Designing a helical minibinder against a bacterial DUF2004 protein

The site on this bacterial DUF2004 domain-containing protein posed a mixed chemical problem. Its strands exposed tryptophans and other nonpolar side chains, while aspartates and glutamates lay among them and in the surrounding loops. A binder had to cover the nonpolar surface while accommodating charged groups that are costly to strip of water. All structures and binding effects described here came from computation rather than experiment.

Target sequence: MKKMEHQYFGQLNLAITDDVEVIWEKEIQGIDTCLWLAKNVEPSTGILDLYAQFLENIDEKIKEARKELIAYLKDDSYYIDFHIEECELEDLPSDITEFVSKMTVTNVSLWIDSEKPHITMDFMIAPDESDEILCVKFGEDAKIIAIDWES

Starting binder, 73 residues: MDAETRAKLPQLLRRFYRFVKKRKKKGLSSDSVDEVIKEFLRKEERYRKYFERNGLGEEIVNQFRSIFYFVRQ

The starting binder met the target mainly through helices 1 and 4. Each trial mutated the template, meaning the best binder up to that point, and was compared with it.

Trial 1, p.Asn62His/p.Phe70Trp, was predicted to bind worse. On helix 4, His62 hydrogen-bonded to target Asp19, which asparagine had only grazed. Trp70 covered the same target stretch as phenylalanine, Val22 to Glu25, and added a hydrogen bond to Glu25. The contacts did not explain the setback.

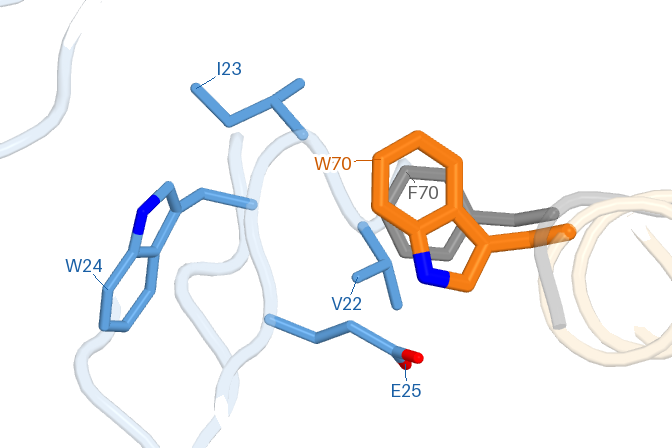
The p.Phe70Trp site beside target Val22, Ile23, Trp24 and Glu25, with the old side chain gray, the new one orange and target residues blue. Here and below, any dashes link polar atoms that lie close in one sampled model; the discussion ignores those that don't recur across predictions.

For trial 2, p.Leu13Thr/p.Arg14Leu, the predicted effect was strongly negative. On helix 1, Leu13 had rested against target Val20 and Trp36, while Arg14 had lain across Trp111 and Thr120 and formed salt bridges with Asp122 and Glu150. The mutant could not be placed reliably, so its contacts were unknown. Losing nonpolar bulk and a positive charge side by side may have been responsible.

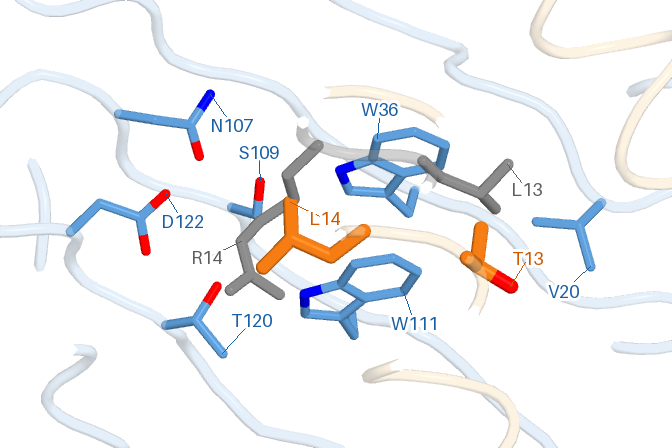
The p.Leu13Thr and p.Arg14Leu sites with target Val20, Trp36, Trp111 and Asp122.

Trial 3, p.Leu13Ile/p.Arg18Val, was predicted to bind much worse. Ile13 kept target Trp36 but exchanged Val20 for Trp111. Arg18 had reached target Met124 and the Pro127 backbone, whereas the short Val18 met only Asn107. Both new residues branch at the beta carbon, which helices tend to disfavor, so lost reach and a less stable helix 1 were both possible causes.

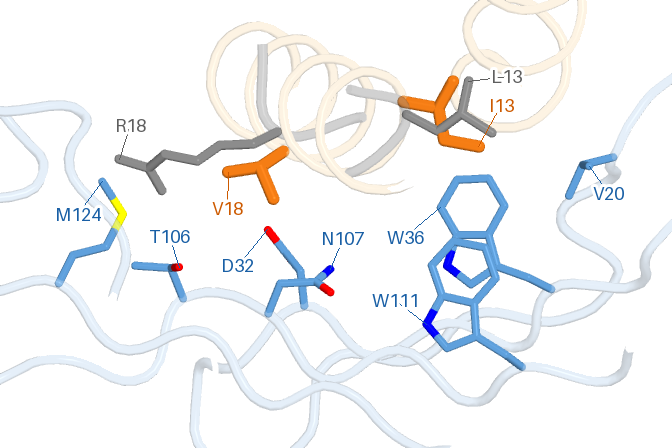
The p.Leu13Ile and p.Arg18Val sites with target Trp36, Asn107, Trp111 and Met124.

In trial 4, p.Lys22Glu/p.Val71Tyr had a negative predicted effect. Lys22 on helix 1 had brushed target Pro127 and Asp128, and glutamate made no lasting contact there. Tyr71 on helix 4 leaned on target Glu25 more than valine had. Reversing a charge near an acidic loop may have outweighed that gain.

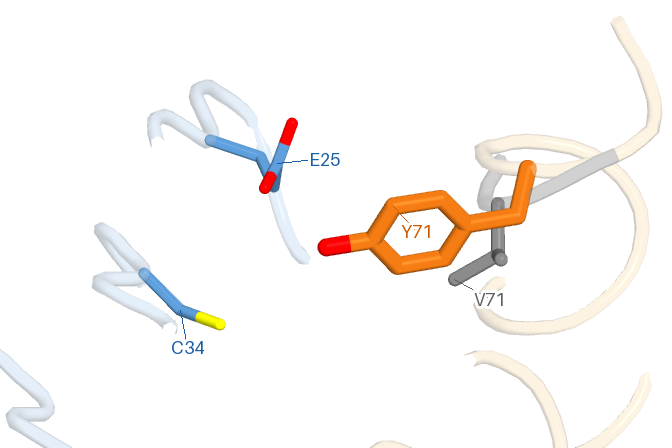
The p.Val71Tyr site with target Glu25 and Cys34.

Trial 5, p.Gln11Glu/p.Tyr17Met/p.Glu44Ile, was predicted to bind far worse. The binder shifted, and Glu11 paired with target Lys137 but also sat near the like charges of Asp148 and Glu150. Tyr17 had hydrogen-bonded to target Glu25 and contacted Asp32, Cys34 and Trp36. Methionine, lacking both ring and hydroxyl, touched only Trp36 and Trp111. The loop residue Ile44 removed a repulsion with target Asp131, but binder Arg15 lost its backbone hydrogen bonds to the target.

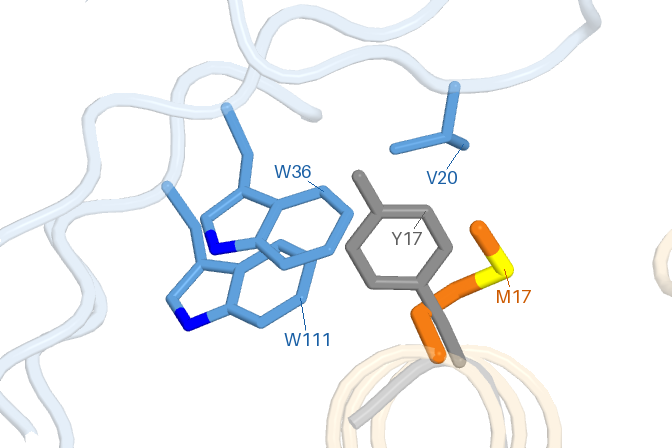
The p.Tyr17Met site with target Val20, Trp36 and Trp111, the old binder laid onto the new pose.

Trial 6, p.Gln11Glu/p.Glu52Asp, left predicted binding about the same. Glu11 lay against target Glu150 as glutamine had, despite the like charge, and position 52 on helix 3 stayed out of the interface. This suggested that trial 5 had suffered from its other mutations or from their combination.

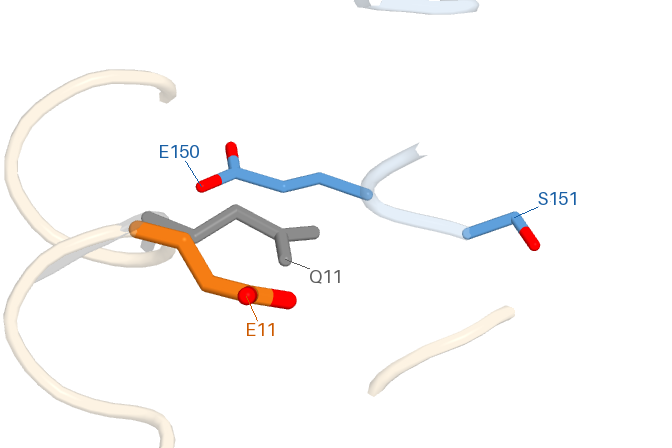
The p.Gln11Glu site with target Glu150 and Ser151.

Trial 7, p.Glu59Arg/p.Ile67Val, was predicted to bind better. On helix 4, Glu59 had been at the fringe of target Asp19, and arginine turned that near encounter of like charges into a salt bridge. The smaller Val67 kept contact with target Trp36, and binder Gln63 gained a hydrogen bond to the target's Val20 backbone. The charge reversal was a plausible cause, though it was not tested alone. Both mutations entered the template.

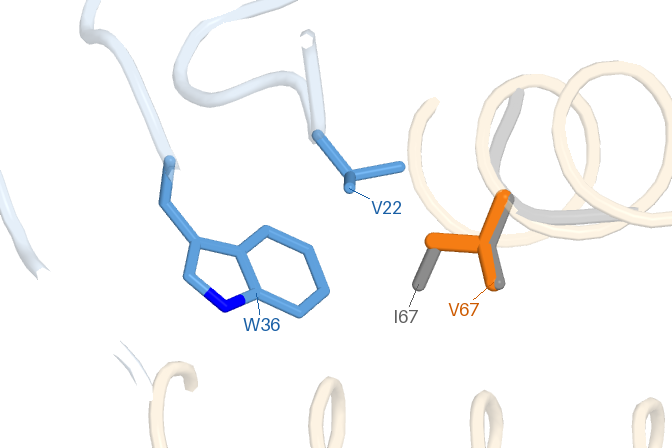
The p.Ile67Val site with target Val22 and Trp36.

For trial 8, p.Pro10Lys/p.Lys25Arg/p.Gln63Asn, the predicted effect was positive. Lys10 kept proline's contact with target Trp111 and added a salt bridge to Asp113 and a hydrogen bond to His118. Further along helix 1, Arg25 paired with target Glu27 and Asp32, where lysine had found no regular partner. Asn63 kept the bond to the target's Val20 backbone and added bonds to the backbone and side chain of Asp19. Binder Lys21 and Arg46 lost salt bridges, but the new polar contacts apparently compensated. All three mutations were carried forward.

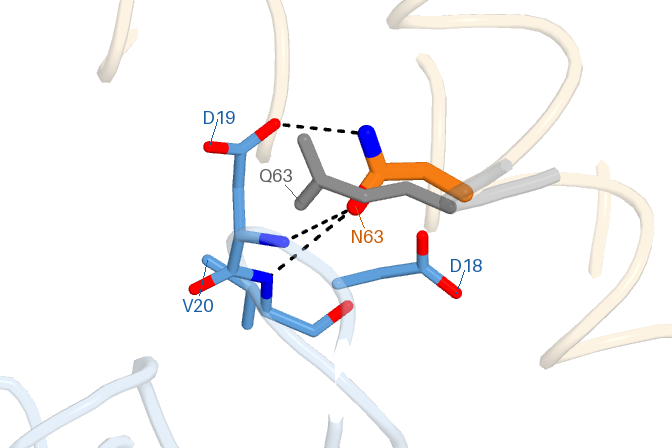
The p.Gln63Asn site with target Asp18, Asp19 and Val20.

With p.Tyr17His/p.Tyr47Gln in trial 9, predicted binding was essentially unchanged. His17 preserved the hydrogen bond to target Glu25 and the contacts with Asp32, Cys34 and Trp36, so a smaller polar ring seemed able to stand in for tyrosine. Position 47 on helix 3 only skimmed target Ser151 with either residue. The template was retained.

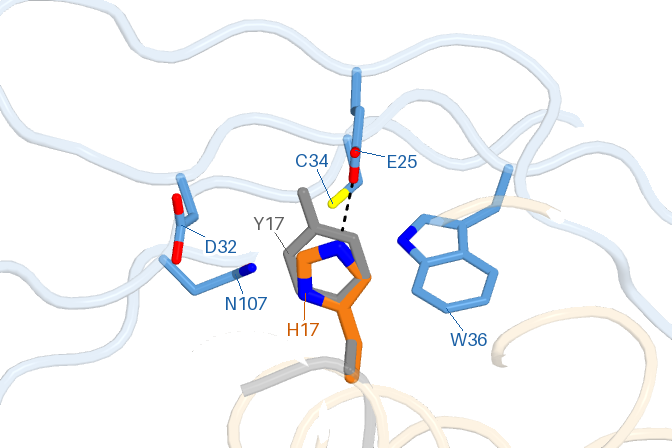
The p.Tyr17His site with target Glu25, Asp32, Cys34 and Trp36.

Trial 10, p.Arg14Phe/p.Phe70Trp, was predicted to bind much worse. Phe14 lay among target Trp36, Ser109, Trp111 and Thr120 but could not replace arginine's salt bridges to Asp122 and Glu150. The binder moved, its Arg18 and Arg15 took up those acids, and Trp70 lost target Ile23 and Trp24. Extra aromatic contact did not appear to make up for the rearrangement.

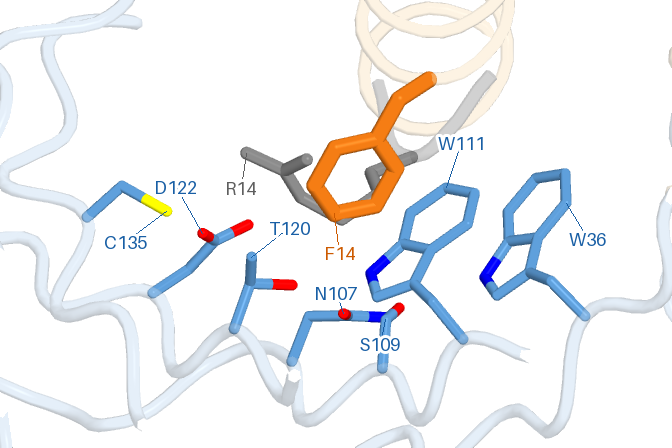
The p.Arg14Phe site with target Trp36, Ser109, Trp111, Thr120 and Asp122.

The predicted effect of trial 11, p.Arg14Leu/p.Tyr47Phe, was strongly negative. Of arginine's target partners, Leu14 kept only Trp111, and neighboring binder Arg15 lost Ile133 and the Asp131 backbone. Phe47 gave up a marginal contact with target Ser151. Since position 47 had accepted glutamine in trial 9, the loss of Arg14 was the likelier cause.

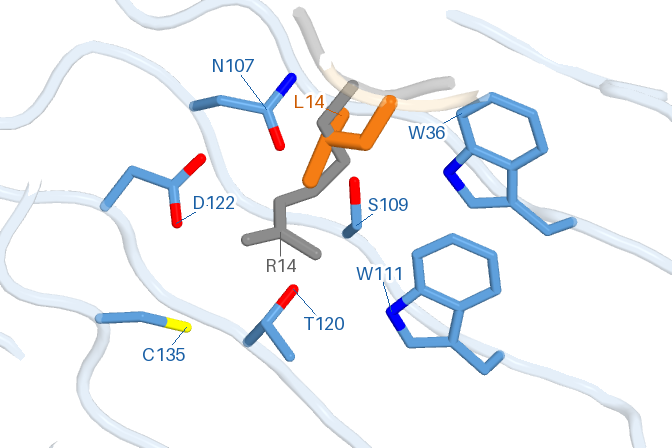
The p.Arg14Leu site with target Trp111, Thr120 and Asp122.

Trial 12, p.Lys10Gln/p.Gln11Asn/p.Arg15Met, was predicted to bind about as well as the template and was not adopted. Gln10 stayed on target Trp111, reached Val20 and replaced the Asp113 salt bridge with a hydrogen bond. Asn11 hydrogen-bonded to target Glu150, which glutamine had simply touched. Met15 traded arginine's polar bonds to target Asp131 and Glu150 for contact with Glu150 and Ser151. Two positive charges were thus dispensable in this combination.

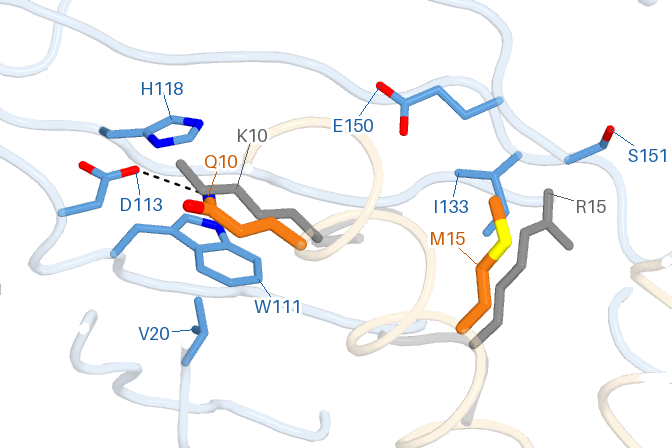
The p.Lys10Gln and p.Arg15Met sites with target Trp111, Asp113, Glu150 and Ser151.

In trial 13, p.Glu44Asp/p.Asn63Ile had a neutral predicted effect, and the template stood. The shorter Asp44 no longer approached target Asp131. Ile63 rested against target Asp19 and Val20 without asparagine's hydrogen bonds, suggesting that nonpolar contact could also serve at this position.

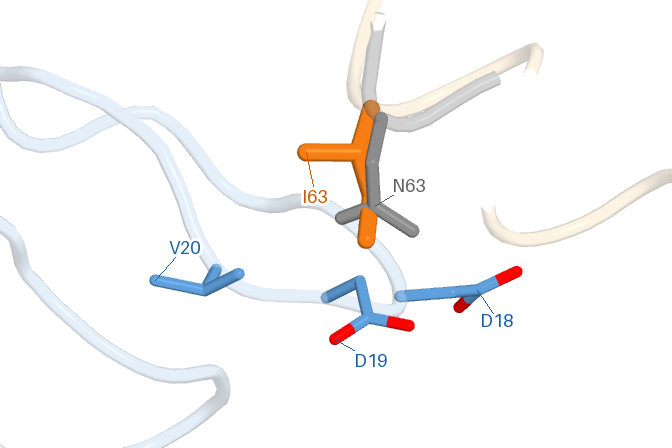
The p.Asn63Ile site with target Asp18, Asp19 and Val20.

Trial 14, p.Lys10Arg/p.Tyr17Trp, was predicted to bind worse. Arg10 kept target Trp111 and the Asp113 salt bridge, but touched His118 without hydrogen-bonding to it. Trp17 gained target Val22 while losing Asp32, Trp36 and the hydrogen bond to Glu25, and binder Lys21 also lost its salt bridge to Glu25. The larger ring probably fitted this spot less well than tyrosine or histidine.

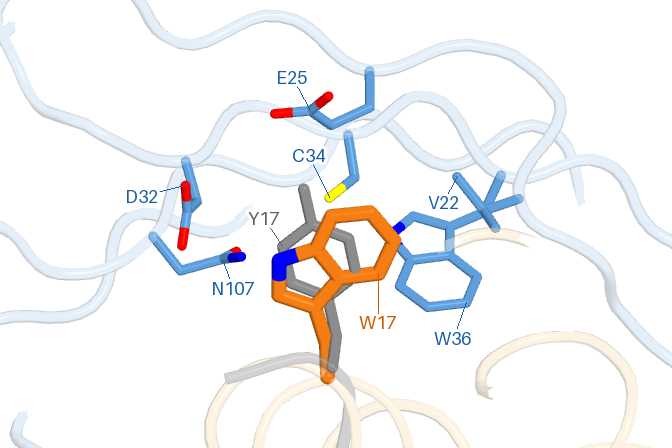
The p.Tyr17Trp site with target Val22, Glu25, Asp32, Cys34 and Trp36.

For trial 15, p.Arg14Tyr/p.Phe70His, the predicted effect was large and negative. Tyr14 touched target Trp111 and hydrogen-bonded to Asn107 and Asp122, but both of arginine's salt bridges were gone. His70 hydrogen-bonded to target Glu25 and kept Val22 while releasing Ile23 and Trp24. Either the missing charge or the reduced cover of that strand could have contributed.

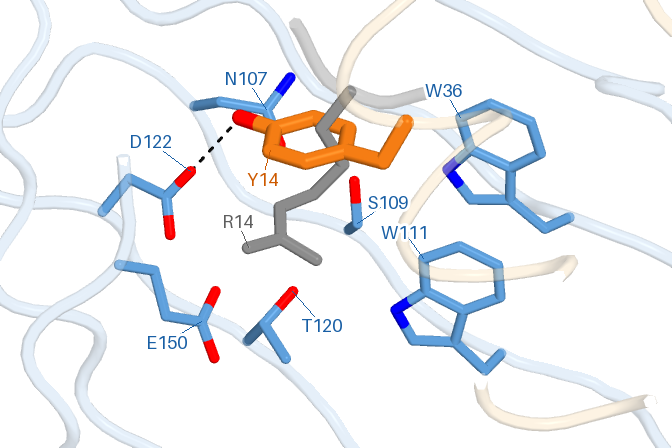
The p.Arg14Tyr site with target Asn107, Trp111, Asp122 and Glu150.

Trial 16, p.Lys21Tyr/p.Tyr47Arg, was predicted to bind far worse. The binder adopted a different pose, in which Tyr21 met target Val22, Cys34 and Trp36 and replaced lysine's Glu25 salt bridge with a hydrogen bond. Arg47, at a formerly peripheral position, engaged target Glu132 and Trp149 to Ser151. These contacts belonged to another arrangement, so they could not be read as additions to the template's interface.

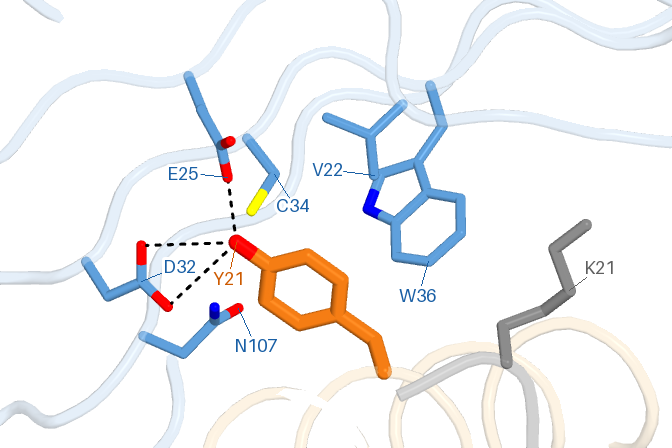
The p.Lys21Tyr site with target Val22, Glu25, Cys34 and Trp36, the old binder laid onto the new pose.

In trial 17, p.Arg14His/p.Arg59Asn gave a strongly negative predicted effect. His14 stayed against target Trp111 and Thr120, but bonded to Asn107 and Ser109 instead of Asp122 and Glu150. Histidine is shorter than arginine and mostly uncharged at neutral pH. Asn59 gave up the salt bridge to target Asp19, so both helices lost charge pairing at once.

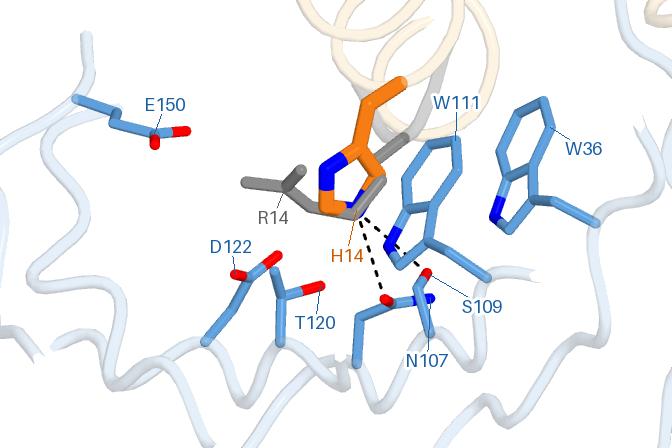
The p.Arg14His site with target Asn107, Ser109, Trp111, Asp122 and Glu150.

Trial 18, p.Arg14Thr/p.Lys21Tyr, was predicted to bind much worse. The small Thr14 only skimmed target Trp111, Asp122 and their neighbors. Tyr21 lay against target Asp32 without lysine's salt bridge to Glu25, and binder Tyr17 lost Glu25 as well. Helix 1 appeared to have loosened at two acidic patches.

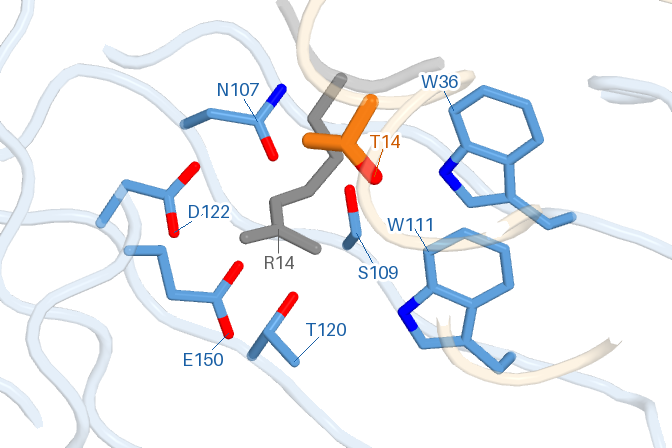
The p.Arg14Thr site with target Trp111, Thr120, Asp122 and Glu150.

Trial 19, p.Arg6Tyr/p.Asn54Leu, was predicted to bind better. Early in helix 1, Arg6 had made no persistent contact, whereas tyrosine lay against target Val20 and Asp113 and hydrogen-bonded to the latter. Binder Leu9 gained target Asp19, although Leu13 lost Val20. Position 54 on helix 3 remained outside the interface. A ring with a polar tip plausibly suited this mixed patch, but an effect of Leu54 on the fold could not be excluded. Both mutations were kept.

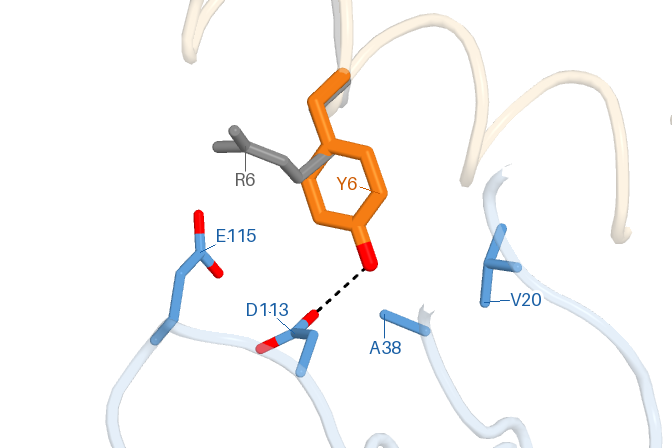
The p.Arg6Tyr site with target Val20, Ala38, Asp113 and Glu115.

The best design overall combined trials 7, 8 and 19 as p.Arg6Tyr/p.Pro10Lys/p.Lys25Arg/p.Asn54Leu/p.Glu59Arg/p.Gln63Asn/p.Ile67Val. It was predicted to bind far better than the starting binder, and its interface was modelled with confidence.

Final binder: MDAETYAKLKQLLRRFYRFVKKRKRKGLSSDSVDEVIKEFLRKEERYRKYFERLGLGERIVNNFRSVFYFVRQ

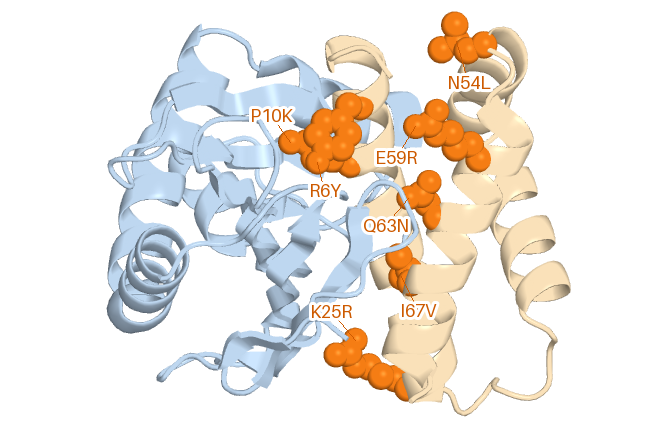
The final complex, with the target pale blue, the binder pale orange and side chains that differ from the start as orange spheres.

Above all, the predictions favored arginine at binder position 14, where one side chain lay on target Trp111 and paired with Asp122 and Glu150. Every design lacking it fared far worse, although each also carried a second mutation. Around it, the favored binder residues were Leu13 and Val67 on target Trp36, tyrosine or histidine at 17 bonding to target Glu25, and Phe70 along target Val22 to Glu25. The best design also placed binder Arg18, Lys21, Lys22, Arg25 and Arg59 against target acids, and Tyr6 and Lys10 beside target Asp113. Binder positions 10, 11, 15 and 63 allowed some variety.

The predictions disfavored designs with beta-branched residues at 13 or 18, methionine or tryptophan at 17, tyrosine at 21, glutamate at 22, or tryptophan or histidine at 70, though none of these was tested alone. Overall, they favored preserving the central arginine and closely fitting rings, then adding charged or hydrogen-bonding side chains along the target's acidic rim.